A binder for this site on the DUF960 family protein of Enterococcus hirae faces a mixed chemical problem. It has to satisfy the backbone hydrogen bonds of a strand edge, cover aromatic and aliphatic side chains, and accommodate the charged groups around them, which are costly to take out of water without a partner.

Target sequence: MYLISKQIKTKLSMELIDTLWQFYQEGYPDCKEKDAYQLFMIQRSNIIMWQEVSESKKIVRCDSMTENDMEVWIIFDDKNYTMMFPENY

Starting design, a 92-residue minibinder: MSEKIKEIIKKIIKILKKILKILKELIEKIVGPLFVRYYPPPGFAGNEGPSGYEYNNENDEEYEKNPIYQIYSKISRILHYIIRRLELLLKQ

Predicted complex (target, then binder):
């Protein structure tokens, strides 16, 4: 099941939310398996996705249409994929 | 690291995750559900319709201002960081 926090729903456009899920599904160019915790830094001209347990990182240049940098997490737990801000955890 | 120590660490992680689940259930009784169901675009996770999420009338950001929620958020973040550090130890 896919979930988002109420703050994500309020602050991010559906287009940006869809884009983050697409980057999540694509995974890493080094083909490392995704850990349970996927971290995103959303910047105006790029989105950075990384994981810390099996260290991997990708940077995708795109116009996020954001005014401020935002950190977003996607966490997999008990068959649920949940998008949230760090403060929502 | 010995297998006995790894098993102890795994048990600690399980307990911390259980505490987090209990705290989340308690805070949601006070401020309402923190999460909504999301439906990704067609081709993702078998969704047949346009992307979207379950609408609710509780888009009130006043939950973020609740002092009990703010305490929960700080505790939850601390427990999360402890769990992540313990999981890193298990991979070493």
């Amino acid at each position: 099941m896919y979930l988002i926090s109420k703050q994500i729903k309020t602050k991010l456009s559906m287009e940006l939310i869809d884009t983050l899920w697409q980057f999540y599904q694509e995974g890493y160019p080094d083909c490392k398996e995704k850990d349970a915790y996927q971290l995103f830094m959303i910047q105006r001209s790029n989105i950075i996705m990384w994981q810390e347990v099996s260290e991997s990182k990708k940077i995708v240049r795109c116009d996020s249409m954001t005014e401020n940098d935002m950190e977003v997490w996607i966490i997999f737990d008990d068959k649920n994929y949940t998008m949230m801000f760090p403060e929502n955890y | 690291m010995s297998e006995k120590i790894k098993e102890i660490i795994k048990k600690i992680i399980k307990i911390l995750k259980k505490i987090l689940k209990i705290l989340k259930e308690l805070i949601e009784k006070i401020v309402g559900p923190l999460f909504v169901r999301y439906y990704p675009p067609p081709g993702f996770a078998g969704n047949e319709g346009p992307s979207g999420y379950e609408y609710n009338n509780e888009n009130d950001e006043e939950y973020e201002k609740n002092p009990i929620y703010q305490i929960y958020s700080k505790i939850s973040r601390i427990l999360h960081y402890i769990i992540r550090r313990l999981e890193l130890l298990l991979k070493q």

Nothing here has been assayed: all structures and effects on binding are a model's predictions.

At the start, binder Leu34, Val36 and Tyr38 pair their backbones with target Lys6, Ile4 and Tyr2. The binder's second helix covers another patch, from target Tyr89 to target Glu52 and Val53. Each candidate is built on the best design so far, the incumbent, and compared with it. Residues belong to the binder unless marked as the target's.

## Candidate 1: positions 56 and 80

Our model estimates that asparagine 56 to aspartate, with histidine 80 to asparagine, leaves binding about the same. In its loop, Asp56 turns a glancing contact with target Lys9 into a salt bridge. On the second helix, Asn80 hydrogen-bonds to target Tyr89 as histidine does, though now to its backbone. The new charge pair may only repay the cost of displacing water. The incumbent stays.

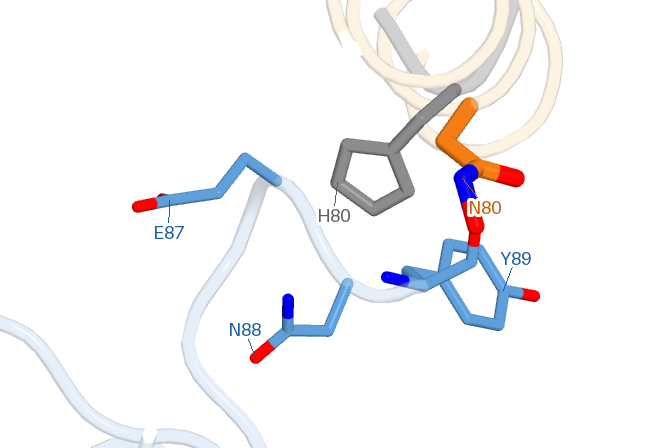
Histidine 80 (gray, old binder overlaid on the new pose) to asparagine (orange), with target Glu87, Asn88 and Tyr89 (blue). These views use one predicted model apiece and draw its polar contacts as dashes; some don't hold up in repeat predictions, and the text doesn't count them.

## Candidate 2: positions 56 and 72

If asparagine 56 to glutamate and tyrosine 72 to methionine were introduced, binding would probably be little affected. Asn56 only grazes target Lys6 and Lys9, as Tyr72 on the second helix does target Tyr89. Neither successor holds a lasting contact, but there seems little to lose. Neither is kept.

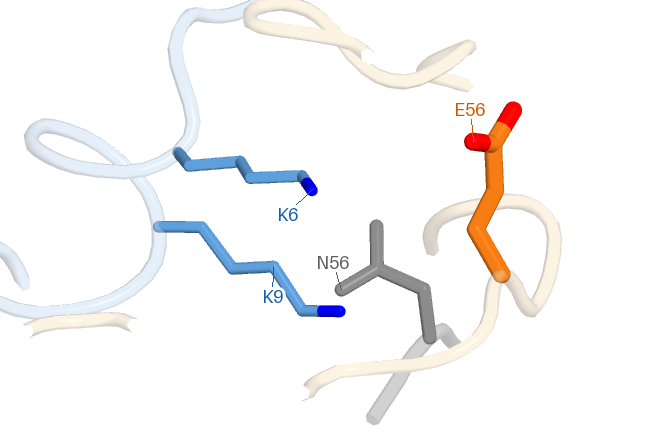
Asparagine 56 to glutamate, with target Lys6 and Lys9.

## Candidate 3: positions 37 and 84

The predicted outcome for arginine 37 to glutamine with arginine 84 to phenylalanine is a wash. Strand position 37 rests against target Met1 either way. On the second helix, Phe84 gives up arginine's salt bridge to target Glu52 and instead lies against that residue and target Tyr37, plausibly an even trade. Both arginines remain.

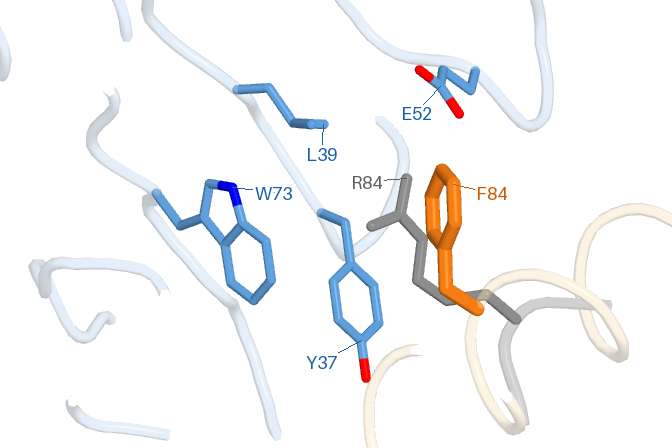
Arginine 84 to phenylalanine, with target Tyr37, Leu39, Glu52 and Trp73.

## Candidate 4: positions 33 and 88

With proline 33 to leucine and leucine 88 to methionine, the binder is expected to bind about as strongly. Loop position 33 hydrogen-bonds to target Lys6 through its backbone, which leucine also supplies. Late in the second helix, Met88 keeps leucine's contact with target Val53 but leaves target Glu52. The incumbent holds.

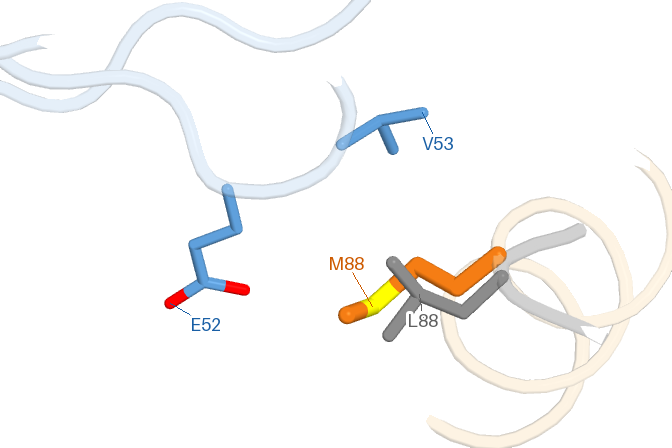
Leucine 88 to methionine, with target Glu52 and Val53.

## Candidate 5: positions 21 and 58

Versus the incumbent, lysine 21 to arginine with glutamate 58 to lysine is predicted to bind about equally well. Neither position, in the first helix and a loop respectively, engages the target before or after, which may be why even a charge reversal is tolerated. Neither replacement goes forward.

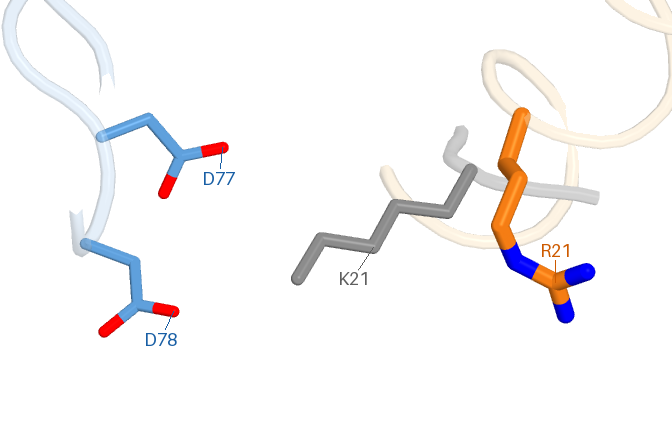
Lysine 21 to arginine, with target Asp77 and Asp78.

## Candidate 6: positions 33 and 35

Our model finds little change in binding from proline 33 to glycine with phenylalanine 35 to tyrosine. Gly33 preserves the backbone bond to target Lys6. On the strand, Tyr35 occupies phenylalanine's seat against target Ile4, Ser5, Thr82 and Met84, adding a hydrogen bond to the backbone of target Asn88. The shared ring seems to matter more than the hydroxyl, and the incumbent stays.

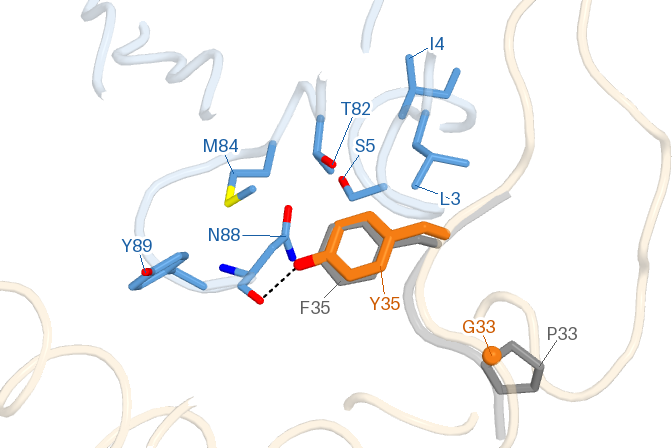
Phenylalanine 35 to tyrosine and proline 33 to glycine, with target Ile4, Ser5, Thr82, Met84 and Asn88.

## Candidate 7: positions 21 and 54

Changing lysine 21 to histidine and glutamate 54 to glutamine would probably leave binding much as it is. Old and new residues alike lack a stable target partner. Elsewhere, Tyr63 and Tyr69 gain hydrogen bonds to target Gln7 while Phe44 leaves target Gln22, with no evident net benefit. The pair is dropped.

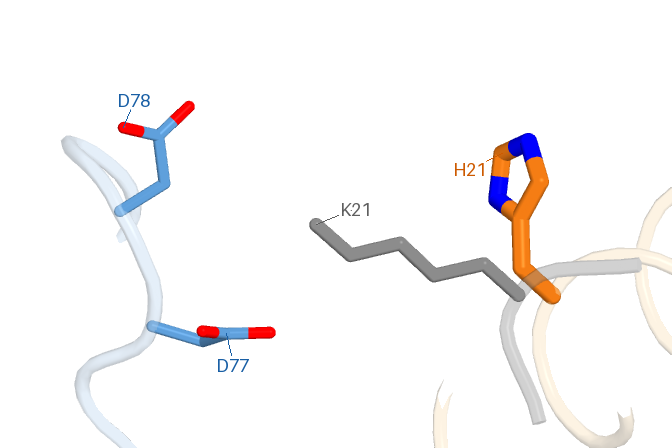
Lysine 21 to histidine, with target Asp77 and Asp78.

## Candidate 8: positions 58 and 87

For glutamate 58 to aspartate with glutamate 87 to tryptophan, the computed result is roughly a tie. Position 58 remains off the interface. On the second helix, Trp87 leans on target Tyr37, which glutamate only skims, yet covering more surface here apparently earns nothing. The starting design remains the incumbent.

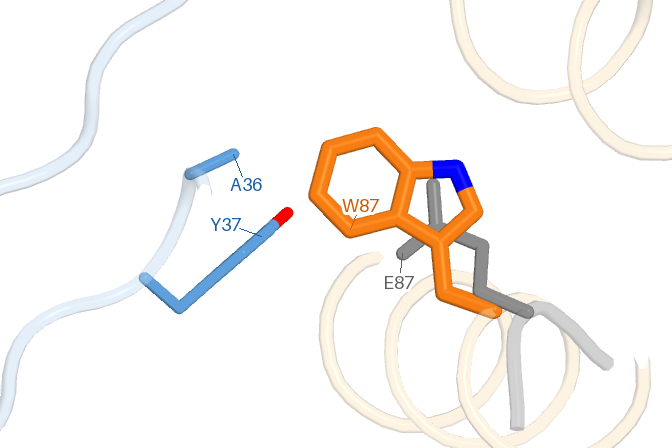
Glutamate 87 to tryptophan, with target Ala36 and Tyr37.

## Candidate 9: positions 72 and 88

Given tyrosine 72 to asparagine and leucine 88 to lysine, the binder is predicted to bind far more strongly. Leu88 sets a nonpolar side chain against target Glu52 and Val53, whereas Lys88 forms a salt bridge with target Glu55. Asn72, like tyrosine, only brushes target Tyr89. Elsewhere, Lys17 gains a salt bridge to target Asp77, and Tyr69 a hydrogen bond to target Asn88.

A positive charge plausibly suits this acidic loop better than leucine or methionine does, although the effects of the two replacements cannot be separated. Both enter the new incumbent.

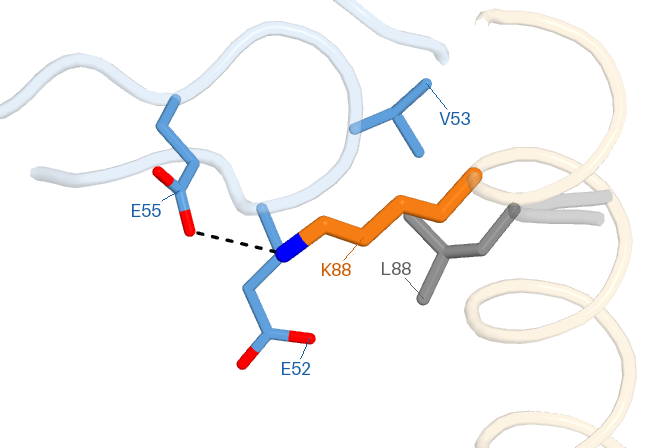
Leucine 88 to lysine, with target Glu52, Val53 and Glu55.

## Candidate 10: positions 44 and 84

Against the new incumbent, phenylalanine 44 to leucine with arginine 84 to leucine is modelled as binding worse. In its loop, Leu44 still touches target Trp21 and Gln25. Leu84 retains contact with target Tyr37 but cannot pair with target Glu52, and Lys17 loses its bridge to target Asp77. The missing charge pairs may account for the decline. The candidate is set aside.

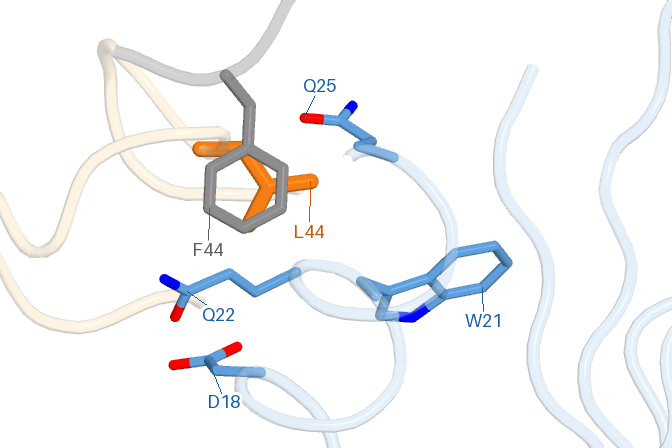
Phenylalanine 44 to leucine, with target Asp18, Trp21, Gln22 and Gln25.

## Candidate 11: positions 44 and 84

Our model estimates that phenylalanine 44 to asparagine, with arginine 84 to lysine, diminishes binding. Small, polar Asn44 lets go of target Trp21 and Gln25. Lys84 keeps the bridge to target Glu52, so that pairing alone does not protect the design. Lys17 again parts from target Asp77. Either replacement could be responsible, and neither is kept.

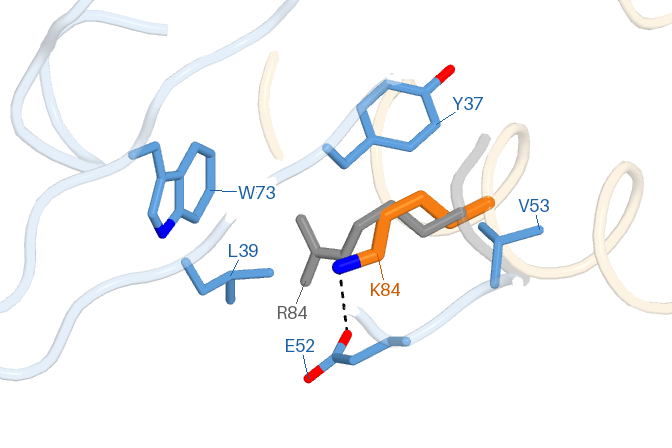
Arginine 84 to lysine, with target Tyr37, Leu39, Glu52 and Val53.

## Candidate 12: positions 20 and 35

If leucine 20 to valine and phenylalanine 35 to leucine were introduced, binding would probably be compromised. Position 20, on the first helix, meets target Tyr89 either way. Leu35 still reaches target Ser5 and Thr82 but loses the hydrophobic target Ile4 and Met84. Since tyrosine is tolerated here, an aromatic ring probably fills this space better, though Val20 may contribute. The incumbent stands.

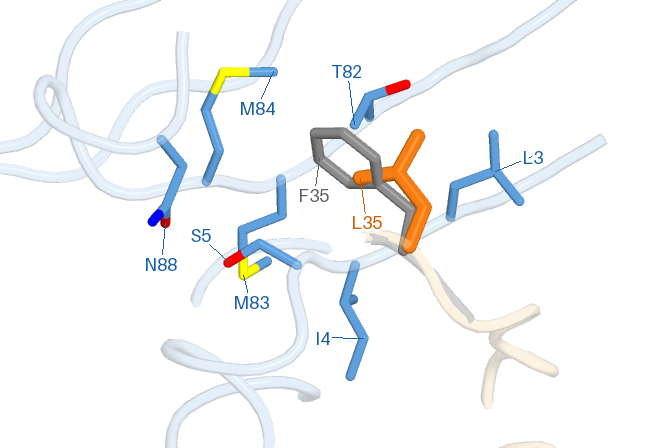
Phenylalanine 35 to leucine, with target Ile4, Ser5, Thr82 and Met84.

## Candidate 13: positions 33 and 44

Relative to the incumbent, the predicted outcome of proline 33 to glutamine with phenylalanine 44 to alanine is a wash. Gln33 maintains the backbone bond to target Lys6, while Ala44 loses target Trp21 and scarcely reaches target Gln25. The ring thus looks dispensable, which points toward position 84 as the likelier cause in candidates 10 and 11. Nothing is carried forward.

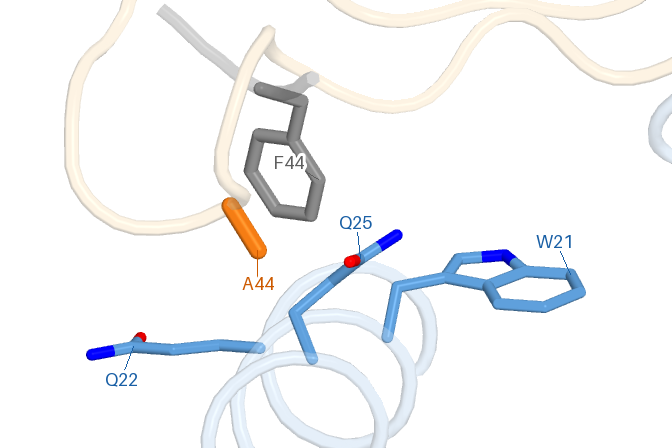
Phenylalanine 44 to alanine, the old binder overlaid on the new pose, with target Trp21, Gln22 and Gln25.

## Candidate 14: positions 74 and 87

With lysine 74 to isoleucine and glutamate 87 to glutamine, the binder is expected to bind more strongly. Their own contacts do not explain this: position 74, on the second helix, stays clear of the target, and Gln87 touches target Val53 less than glutamate does. Elsewhere, Leu23, Tyr69 and Ser73 gain contacts with target Tyr89 as His80 leaves it, so the helices may settle differently around that residue. Both replacements join the incumbent.

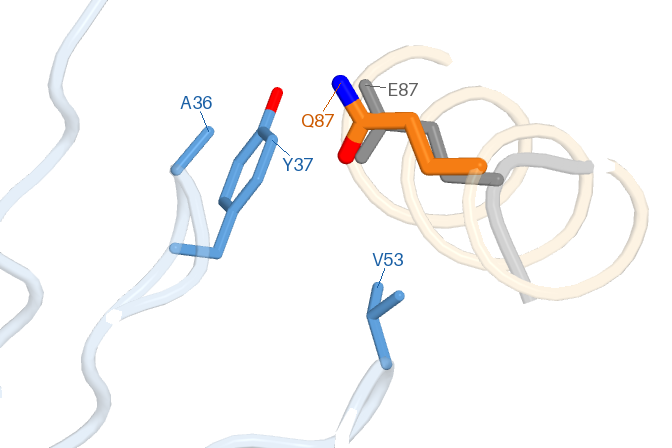
Glutamate 87 to glutamine, with target Ala36, Tyr37 and Val53.

## Candidate 15: positions 17 and 27

Versus this incumbent, lysine 17 to arginine with isoleucine 27 to phenylalanine is predicted to bind far worse. Both first-helix positions keep their partners, Arg17 bridging to target Asp77 and Phe27 lying against target Tyr89. However, Tyr69 and Ser73 lose their backbone hydrogen bonds to that tyrosine. Bulkier Phe27 may disturb its fit, though Arg17 cannot be excluded. Both are discarded.

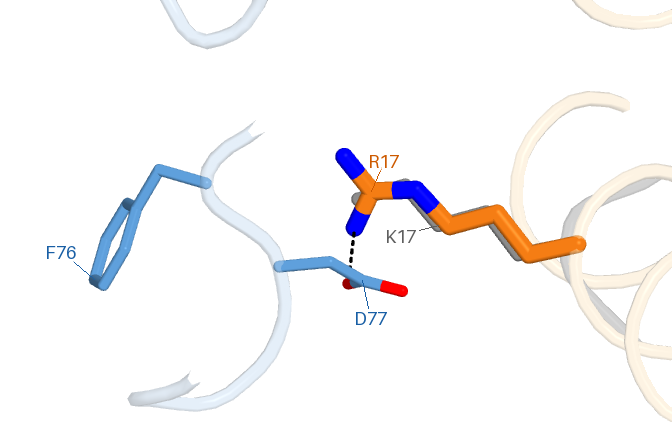
Lysine 17 to arginine, with target Phe76 and Asp77.

## Candidate 16: positions 43 and 84

Our model estimates that glycine 43 to leucine, with arginine 84 to tyrosine, sharply diminishes binding. Leu43 loses glycine's faint contact with target Gln25 and may restrict the loop. Tyr84 exchanges the salt bridge to target Glu52 for hydrogen bonds and broader packing, while Leu23, Ile27 and Leu34 all leave target Tyr89. A richer local fit may come at a distant patch's expense. The incumbent stays.

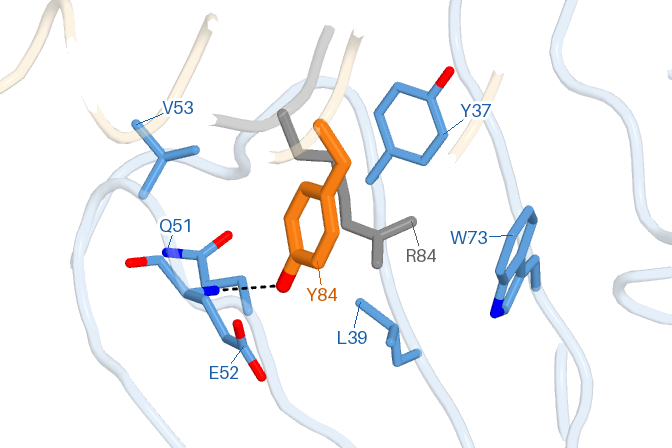
Arginine 84 to tyrosine, with target Tyr37, Leu39, Glu52 and Val53.

## Candidate 17: positions 44 and 58

Changing phenylalanine 44 to tyrosine and glutamate 58 to alanine would probably leave binding about level. Tyr44 rests on target Gln22 in place of target Tyr2, Trp21 and Gln25, and Ala58 drops a marginal contact with target Lys6. Position 44 again appears permissive. Neither replacement is adopted.

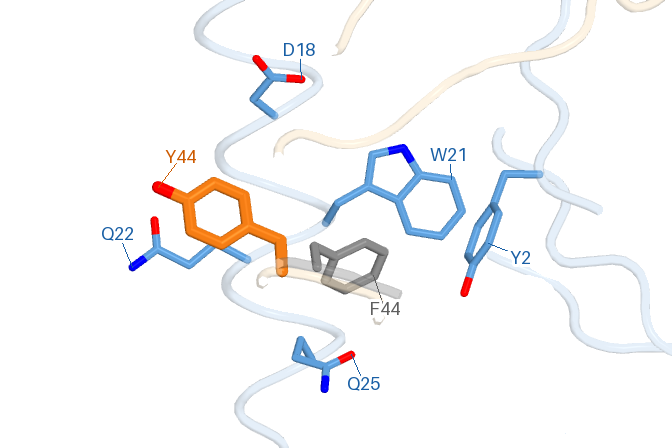
Phenylalanine 44 to tyrosine, with target Tyr2, Trp21, Gln22 and Gln25.

## Candidate 18: positions 17 and 69

The computed outcome for lysine 17 to proline with tyrosine 69 to histidine is a large loss. Pro17 forfeits the bridge to target Asp77, and proline generally strains a helix. On the second helix, His69 turns to target Gln7, abandoning tyrosine's hydrogen bonds to target Glu87, Asn88 and Tyr89. Leu23, Ile27 and Leu34 also release target Tyr89. Either replacement could be costly, and the incumbent holds.

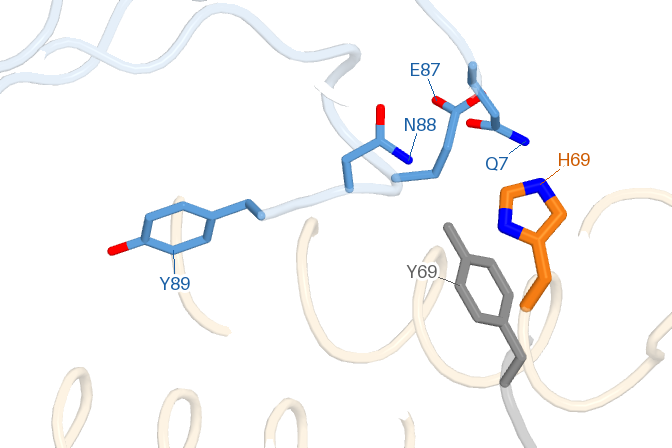
Tyrosine 69 to histidine, with target Gln7, Glu87, Asn88 and Tyr89.

## Candidate 19: positions 17 and 80

Given lysine 17 to glutamate and histidine 80 to leucine, the binder is expected to bind far less strongly. Glu17 loses the bridge to target Asp77, whose charge it now shares. Leu80 still lies against target Tyr37 and Trp73 but cannot hydrogen-bond to the former. It also meets target Tyr89, from which Leu23, Ile27 and Leu34 withdraw. Lost polar pairing and rearranged packing may both contribute. Neither replacement is kept.

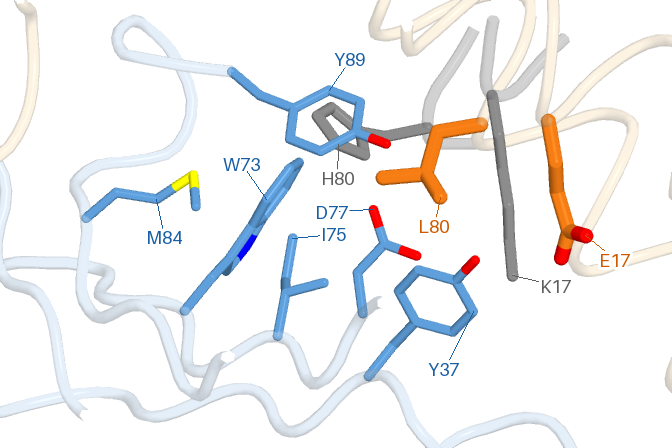
Histidine 80 to leucine and lysine 17 to glutamate, with target Tyr37, Trp73, Asp77 and Tyr89.

## What this target wants

The best design is candidate 14, which has a confidently modelled interface and is predicted to bind far better than the start. It carries tyrosine 72 to asparagine, lysine 74 to isoleucine, glutamate 87 to glutamine and leucine 88 to lysine.

Final sequence: MSEKIKEIIKKIIKILKKILKILKELIEKIVGPLFVRYYPPPGFAGNEGPSGYEYNNENDEEYEKNPIYQINSIISRILHYIIRRLQKLLKQ

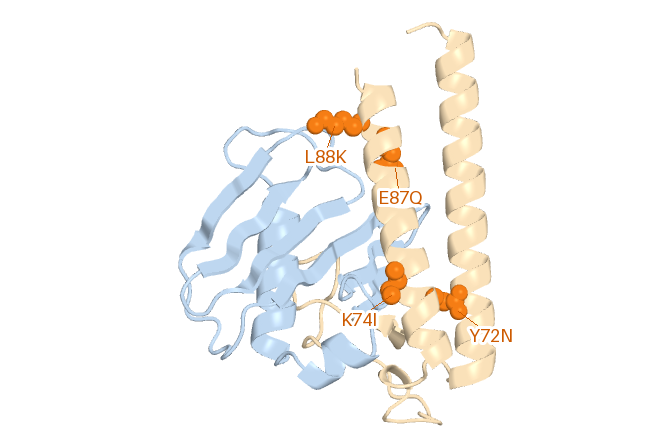
The final complex, with the target pale blue, the binder pale orange and side chains that differ from the start as orange spheres.

The predictions favor a binder that pairs residues 34 to 38 with the target's strand edge and places an aromatic ring at 35 against target Ile4 and Met84. They also favor enclosing target Tyr89 with aliphatic Leu23, Ile27 and Leu34, supported by hydrogen bonds from Tyr69 and Ser73. Every large predicted loss disturbs part of that enclosure.

Around these patches, the favored side chains complement the target's acids: lysine at 17 for target Asp77, arginine at 84 for target Glu52 and lysine at 88 for target Glu55. Histidine at 80 offers target Tyr37 both packing and a hydrogen bond.

Positions 21, 33, 44, 56 and 58 appear to accept variety without reward. The predictions argue against removing the ring at 35, adding bulk at 27 or 43, or replacing Lys17 or Tyr69, and no substitute for Arg84 comes with a gain. Because every candidate changes two residues together, each of these single-position preferences remains an inference.